Editing a minibinder against an N-6-adenine-methyltransferase

The target is the N-6-adenine-methyltransferase of Eiauvirus eiAU. The site spans a helix, neighbouring strands and the loops around them.

Target sequence: MSGYHDSKTAPEDKDCWRTPPEVFRYAVRTWGSFEIDAAAADHNHLVADYWTLADNALVQDWSGKRVWCNPPYSDIGPWVEKAATAEFCVMLVPADTSVKWFATAGELGASVIFITRGRLRFIHNATGKPGPSNKMGSCFLVFGGSRPGRVDFVTRAGVYQIGARRKVTVKRRVRAPHNAT

Starting binder: MEEYRPGKYVVIVAKDGIKLIYEEKAEEYRKKYPNAIFIKVEAKTLQELAKAMYEVYQKAEKQ

The binder has 63 residues, so every higher residue number below belongs to the target. Its second helix lies across target Phe102, Phe114, Val151 and Phe153, between loops bearing Thr97, Arg117 and Gly149. Nothing here is measured: all structures and effects on binding are a model's predictions.

Problem. The first step is E61L, in the second helix, where Glu61 only grazes target Arg117 and Gly118. Does so marginal a contact matter?

Solution. The predicted loss is large, and the binder has no reliable placement. Leucine may suit this polar edge poorly, though the faint original contacts hardly explain so much damage. The start remains the working design.

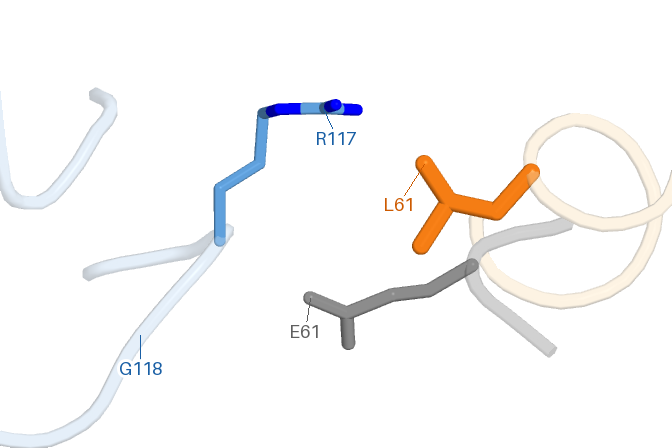
E61L beside target Arg117 and Gly118, with the old side chain gray, the new one orange and target residues blue. Here and below, any dashes link polar atoms that lie close in one sampled model; the text follows the consensus of the predictions, so the two can differ.

Problem. Binder Gln47 hydrogen-bonds to the backbone of target Thr97 and Val99 and rests against Phe102 and Ala103. What does Q47N do?

Solution. It ranks far lower, with no dependable pose. Asparagine keeps the amide but is one carbon shorter, so it probably cannot reach the same backbone partners.

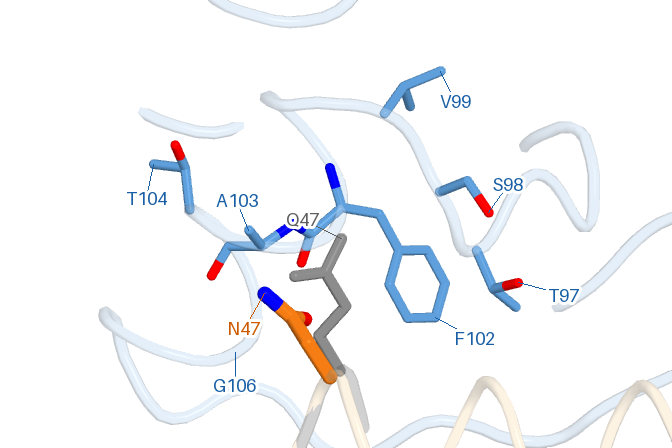
Q47N laid onto the earlier pose, near target Thr97, Val99, Phe102 and Ala103.

Problem. Binder Tyr4 meets target Gly149, Leu20 brushes Val151, and Met53 lies against Val151 and Phe153. How does Y4F/L20I/M53F fare?

Solution. The set is predicted to be very damaging, and its position on the target is uncertain. A rigid ring at 53 may crowd the target's strands, but no edit is isolated.

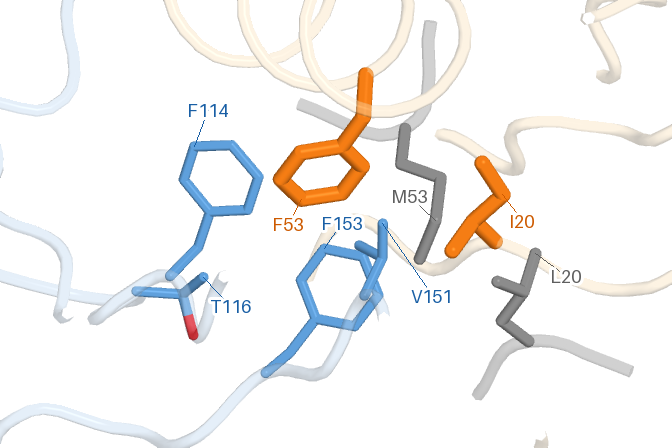
M53F and L20I with target Phe114, Thr116, Val151 and Phe153.

Problem. What if Met53, against target Val151 and Phe153, changes alone through M53L?

Solution. This ranks higher and becomes the working design. Leu53 keeps both contacts, while binder Tyr4 gains a backbone-to-backbone hydrogen bond with Gly149, and Lys51 a hydrogen bond to Ser98. Compact and less flexible than methionine, leucine may seat the helix better on this hydrophobic patch.

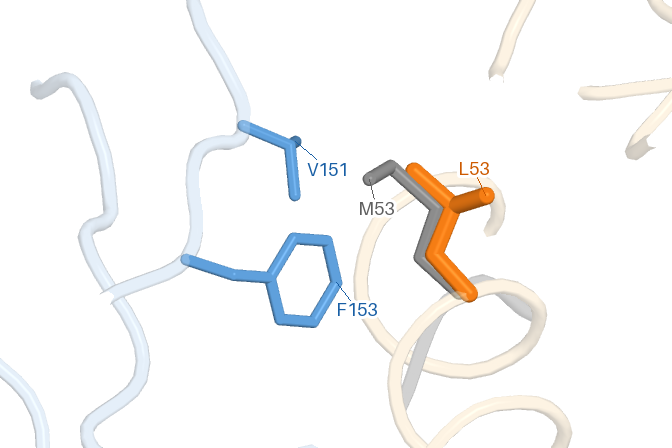
M53L beside target Val151 and Phe153.

Problem. Binder Glu3 skims the target loop from Arg147 to Arg150, Leu46 contacts Gly106, Gly149 and Val151, and Gln47 bonds to the backbone of Thr97 and Val99. What follows from E3L/L46H/Q47K?

Solution. A large predicted loss follows, with no convincing complex. Histidine brings polarity to a hydrophobic contact, and lysine replaces a neutral amide with a charge. Either could be responsible, and E3L may contribute.

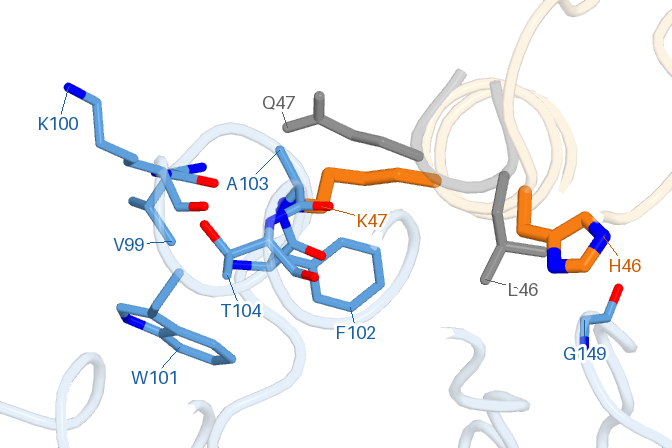
L46H and Q47K laid onto the earlier pose, near target Val99, Phe102, Ala103 and Gly149.

Problem. Consider M1S/Y4T/Q47D. Binder Met1 lightly touches target Arg150, Tyr4 pairs with Gly149, and Gln47 reaches the backbone of Thr97 and Val99. Can smaller polar residues serve?

Solution. The variant ranks far lower and cannot be placed with confidence. Aspartate is as short as asparagine and cannot donate a side-chain hydrogen bond, making position 47 a plausible, unproven cause.

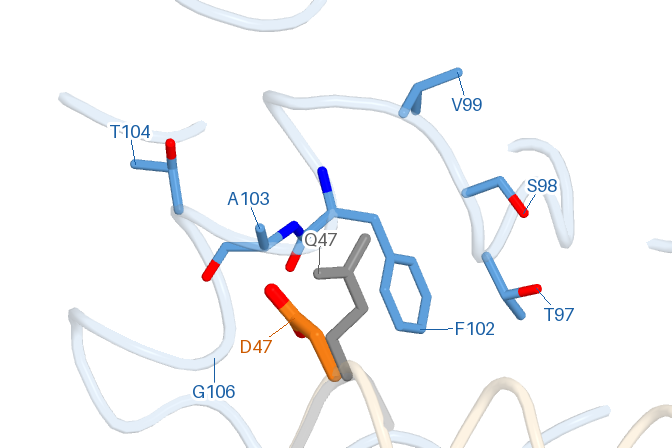
Q47D laid onto the earlier pose, with target Thr97, Val99 and Phe102.

Problem. Binder Tyr57 sits against target Thr116 and Phe153. What happens when Y57L removes its ring?

Solution. There is a predicted gain, and the edit is kept. Leu57 retains both partners and adds Phe114. Elsewhere, binder Glu61 forms a salt bridge with Arg119, while Leu53 loses Phe153. A smaller, branched side chain apparently fits better between the target's two rings.

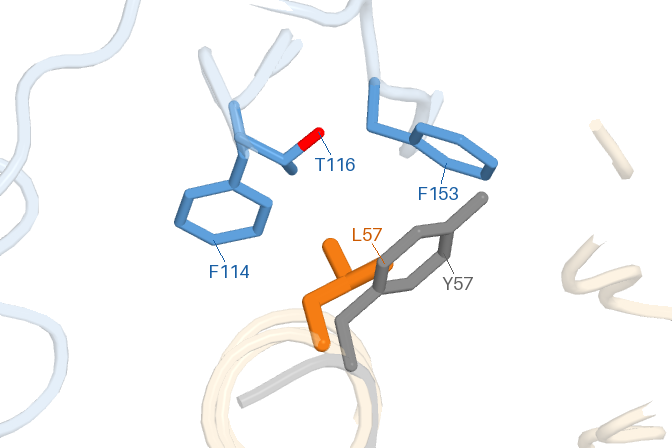
Y57L among target Phe114, Thr116 and Phe153.

Problem. Binder Met1 now makes a backbone hydrogen bond to target Arg150 and touches Asp152. Glu3 grazes Pro148 through Arg150, and Leu20 rests on Val151. Where does M1Q/E3P/L20M rank?

Solution. It ranks far lower. Pro3 touches Arg150, but Gln1 and Met20 hold no steady contact. Binder Tyr4 loses its bond to Gly149, and Leu46 and Ala50 lose Val151. Loosening along this stretch of the target probably outweighs the contacts regained elsewhere.

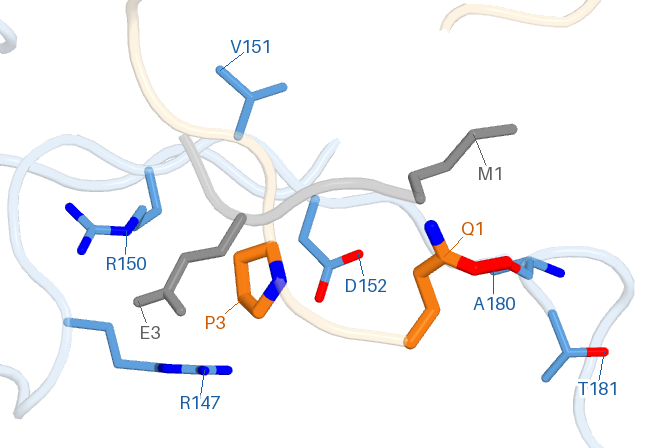
M1Q and E3P near target Arg147, Arg150 and Asp152, with the old binder laid onto the new pose.

Problem. Met1 touches target Asp152, but its bond to Arg150 uses backbone, which serine also has. What does M1S do alone?

Solution. It is predicted to be very damaging. The pose shifts, Ser1 has no lasting contact, and the binder loses its Gly149 bond, its Arg119 salt bridge and the contact of Leu57 with Phe114. In this design, methionine may help hold the N-terminus where its backbone can pair.

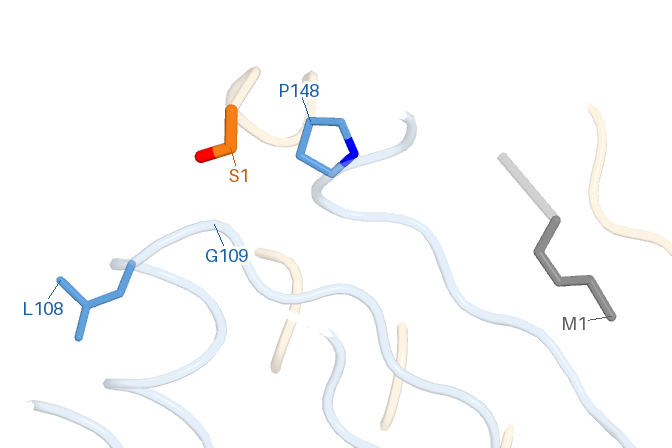
M1S near target Leu108, Gly109 and Pro148, with the old binder laid onto the new pose.

Problem. Binder Tyr4 pairs with target Gly149, Gly17 has no steady partner, and Lys51 touches Thr97 and hydrogen-bonds to Ser98. What about Y4F/G17E/K51H?

Solution. This step is predicted to be advantageous, and all three edits carry forward. Phe4 keeps the backbone bond, Glu17 stays off the interface, and His51 hydrogen-bonds to both Thr97 and Ser98. Binder Glu3 also gains Pro148, and Gln47 regains a bond to Val99. Histidine, both donor and acceptor, may suit the loop's hydroxyl groups, though the credit belongs to the set.

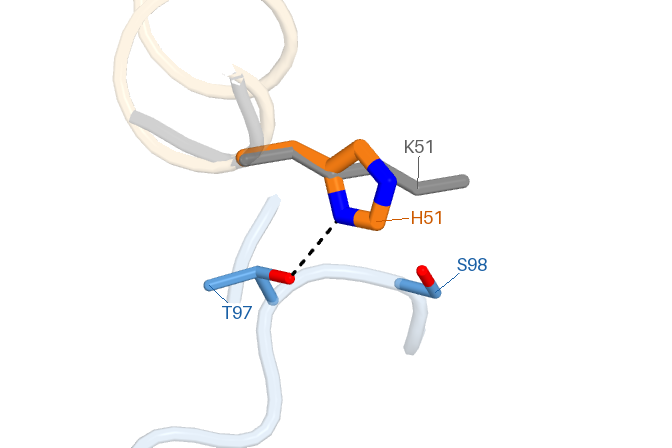
K51H beside target Thr97 and Ser98.

Problem. In this working design, Met1 bonds to target Arg150 and leans on Val151. How does M1S fare here?

Solution. It ranks lower. Ser1 finds no stable partner, Glu3 leaves Pro148, and Phe4 loses its bond to Gly149. Leu46 trades Val151 for Val112. Again the binder's N-terminal loop seems to loosen as a unit.

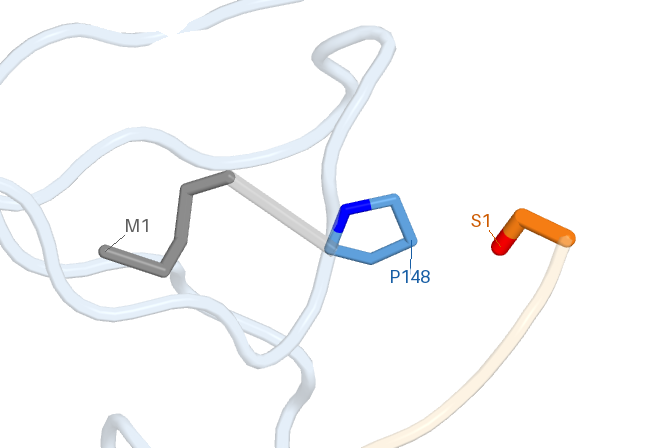
M1S near target Pro148, with the old binder laid onto the new pose.

Problem. Binder Leu20 touches target Val151, Tyr54 covers Ala95, Thr97 and Phe114, and Glu61 hydrogen-bonds to the backbone of Arg117. What comes of L20I/Y54R/E61A?

Solution. The result is a large predicted loss, without a trustworthy pose. Arginine puts charge on a largely hydrophobic patch, and alanine has no side-chain group for hydrogen bonding. Both may hurt, but their effects cannot be separated from that of L20I.

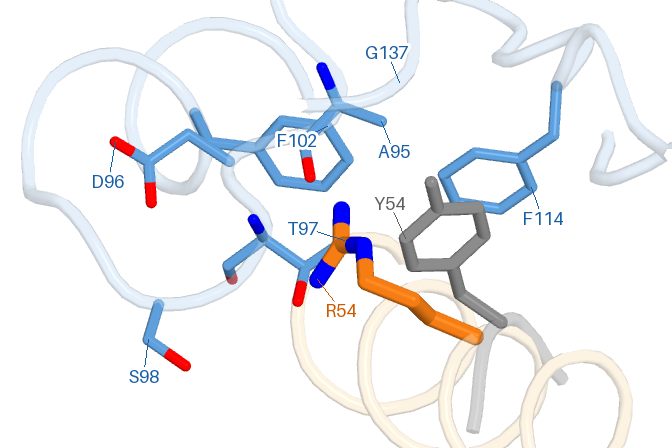
Y54R laid onto the earlier pose, near target Ala95, Thr97 and Phe114.

Problem. Take L20I/L57A/E61D. Binder Leu20 meets target Val151, Leu57 spans Phe114, Thr116 and Phe153, and Glu61 bonds to Arg117. Which way does the ranking move?

Solution. The variant ranks far lower. Asp61 keeps the bond and even adds a salt bridge with Arg117, but Ala57 reaches only Phe153 and Ile20 scarcely meets Val151. Extra polar contacts at the edge probably cannot repay lost hydrophobic packing.

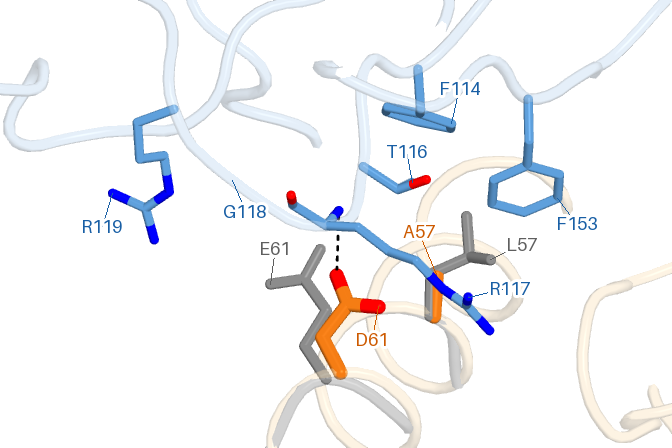
E61D and L57A with target Phe114, Thr116, Arg117 and Phe153.

Problem. Binder Met1 engages target Arg150 and Val151, Val11 in the first strand has no steady target contact, and Glu61 bonds to the backbone of Arg117. What does M1S/V11I/E61Q bring?

Solution. It brings a predicted gain and becomes the working design. This time Ser1 keeps the backbone bond to Arg150 and touches Asp152. Gln61 preserves the Arg117 contacts, and Ile11 stays off the interface. Binder Glu3 gains a salt bridge with Arg150, while Gln47 loses its Val99 bond. Since M1S alone ranks lower, its companions presumably change how the binder sits, though the contacts do not show how.

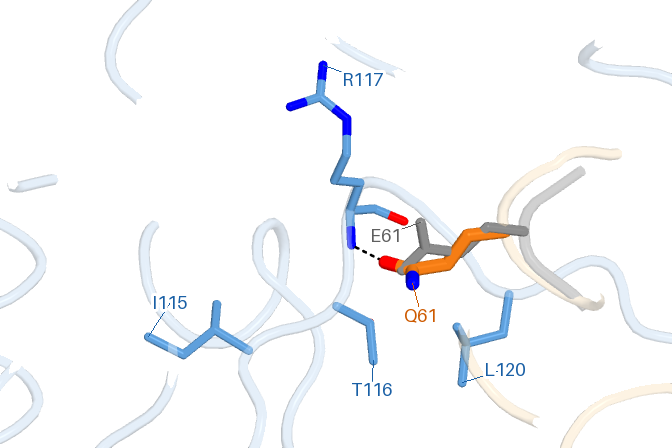
E61Q near target Thr116 and Arg117, with the old binder laid onto the new pose.

Problem. Binder Phe4 bonds to target Gly149 backbone to backbone. Does changing its side chain through F4M matter?

Solution. The edit is predicted to be very damaging. The pose moves, Met4 only skims Gly149, and both Ser1 and Glu3 lose their bonds to Arg150. An aromatic ring here may brace the loop for pairing.

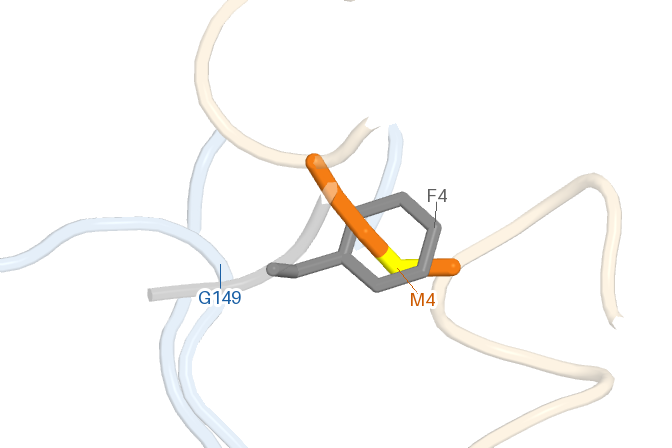
F4M beside target Gly149.

Problem. In the binder's strands, Val13 has no steady target contact and Ile18 lies on target Phe153. Gln47 bonds to the backbone of Thr97 and touches Phe102 and Ala103. How does V13S/I18H/Q47E rank?

Solution. It ranks far lower, and no reliable arrangement emerges. Glutamate has glutamine's length but lacks its hydrogen-bond donor. The polar strand edits could also disturb the fold or the Phe153 contact, so the cause stays open.

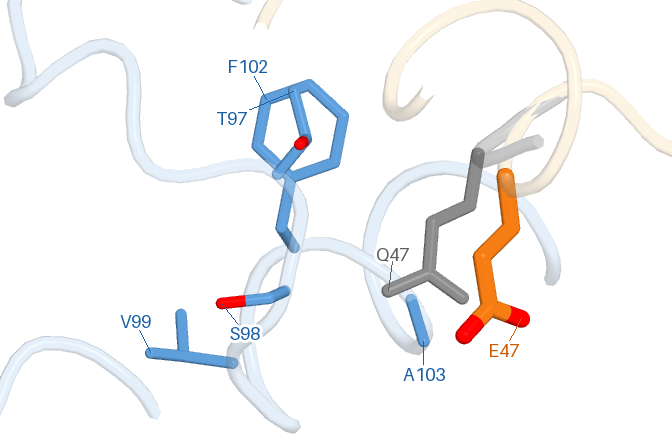
Q47E with target Thr97, Val99, Phe102 and Ala103.

The best design is the working design left by M1S/V11I/E61Q. It carries M1S/Y4F/V11I/G17E/K51H/M53L/Y57L/E61Q, ranks far higher than the start, and has a confidently predicted interface.

Final binder: SEEFRPGKYVIIVAKDEIKLIYEEKAEEYRKKYPNAIFIKVEAKTLQELAHALYEVLQKAQKQ

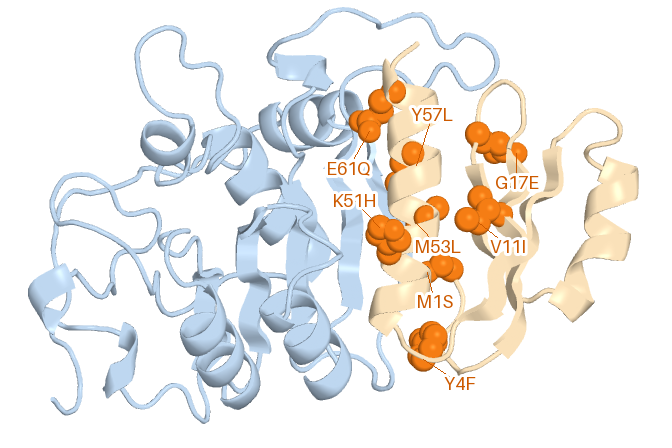
The final complex, with the target pale blue, the binder pale orange and side chains that differ from the start as orange spheres.

What, then, does this target want? The predictions favor a hydrophobic face over target Phe102, Phe114, Val151 and Phe153, built from binder Leu46, Leu49, Ala50, Leu53, Tyr54 and Leu57 and flanked by Ile18 and Leu20. Leucine at 53 and 57 has the clearest support, each from a single edit.

Around that face, they favor hydrogen bonds to the target's loops: glutamine at 47 and probably histidine at 51 for Thr97, and glutamine or glutamate at 61 for Arg117. They also favor an aromatic residue at 4, in an N-terminal loop paired with target Gly149 and Arg150.

They argue against shortening Gln47, placing leucine at 61 or removing the ring at 4, and serine at 1 is predicted to be tolerated only alongside V11I/E61Q. Less certainly, since the evidence comes from combined edits, they disfavor charge at 47 or 54, histidine at 18 or 46, replacing Leu20, a ring at 53 and alanine at 57.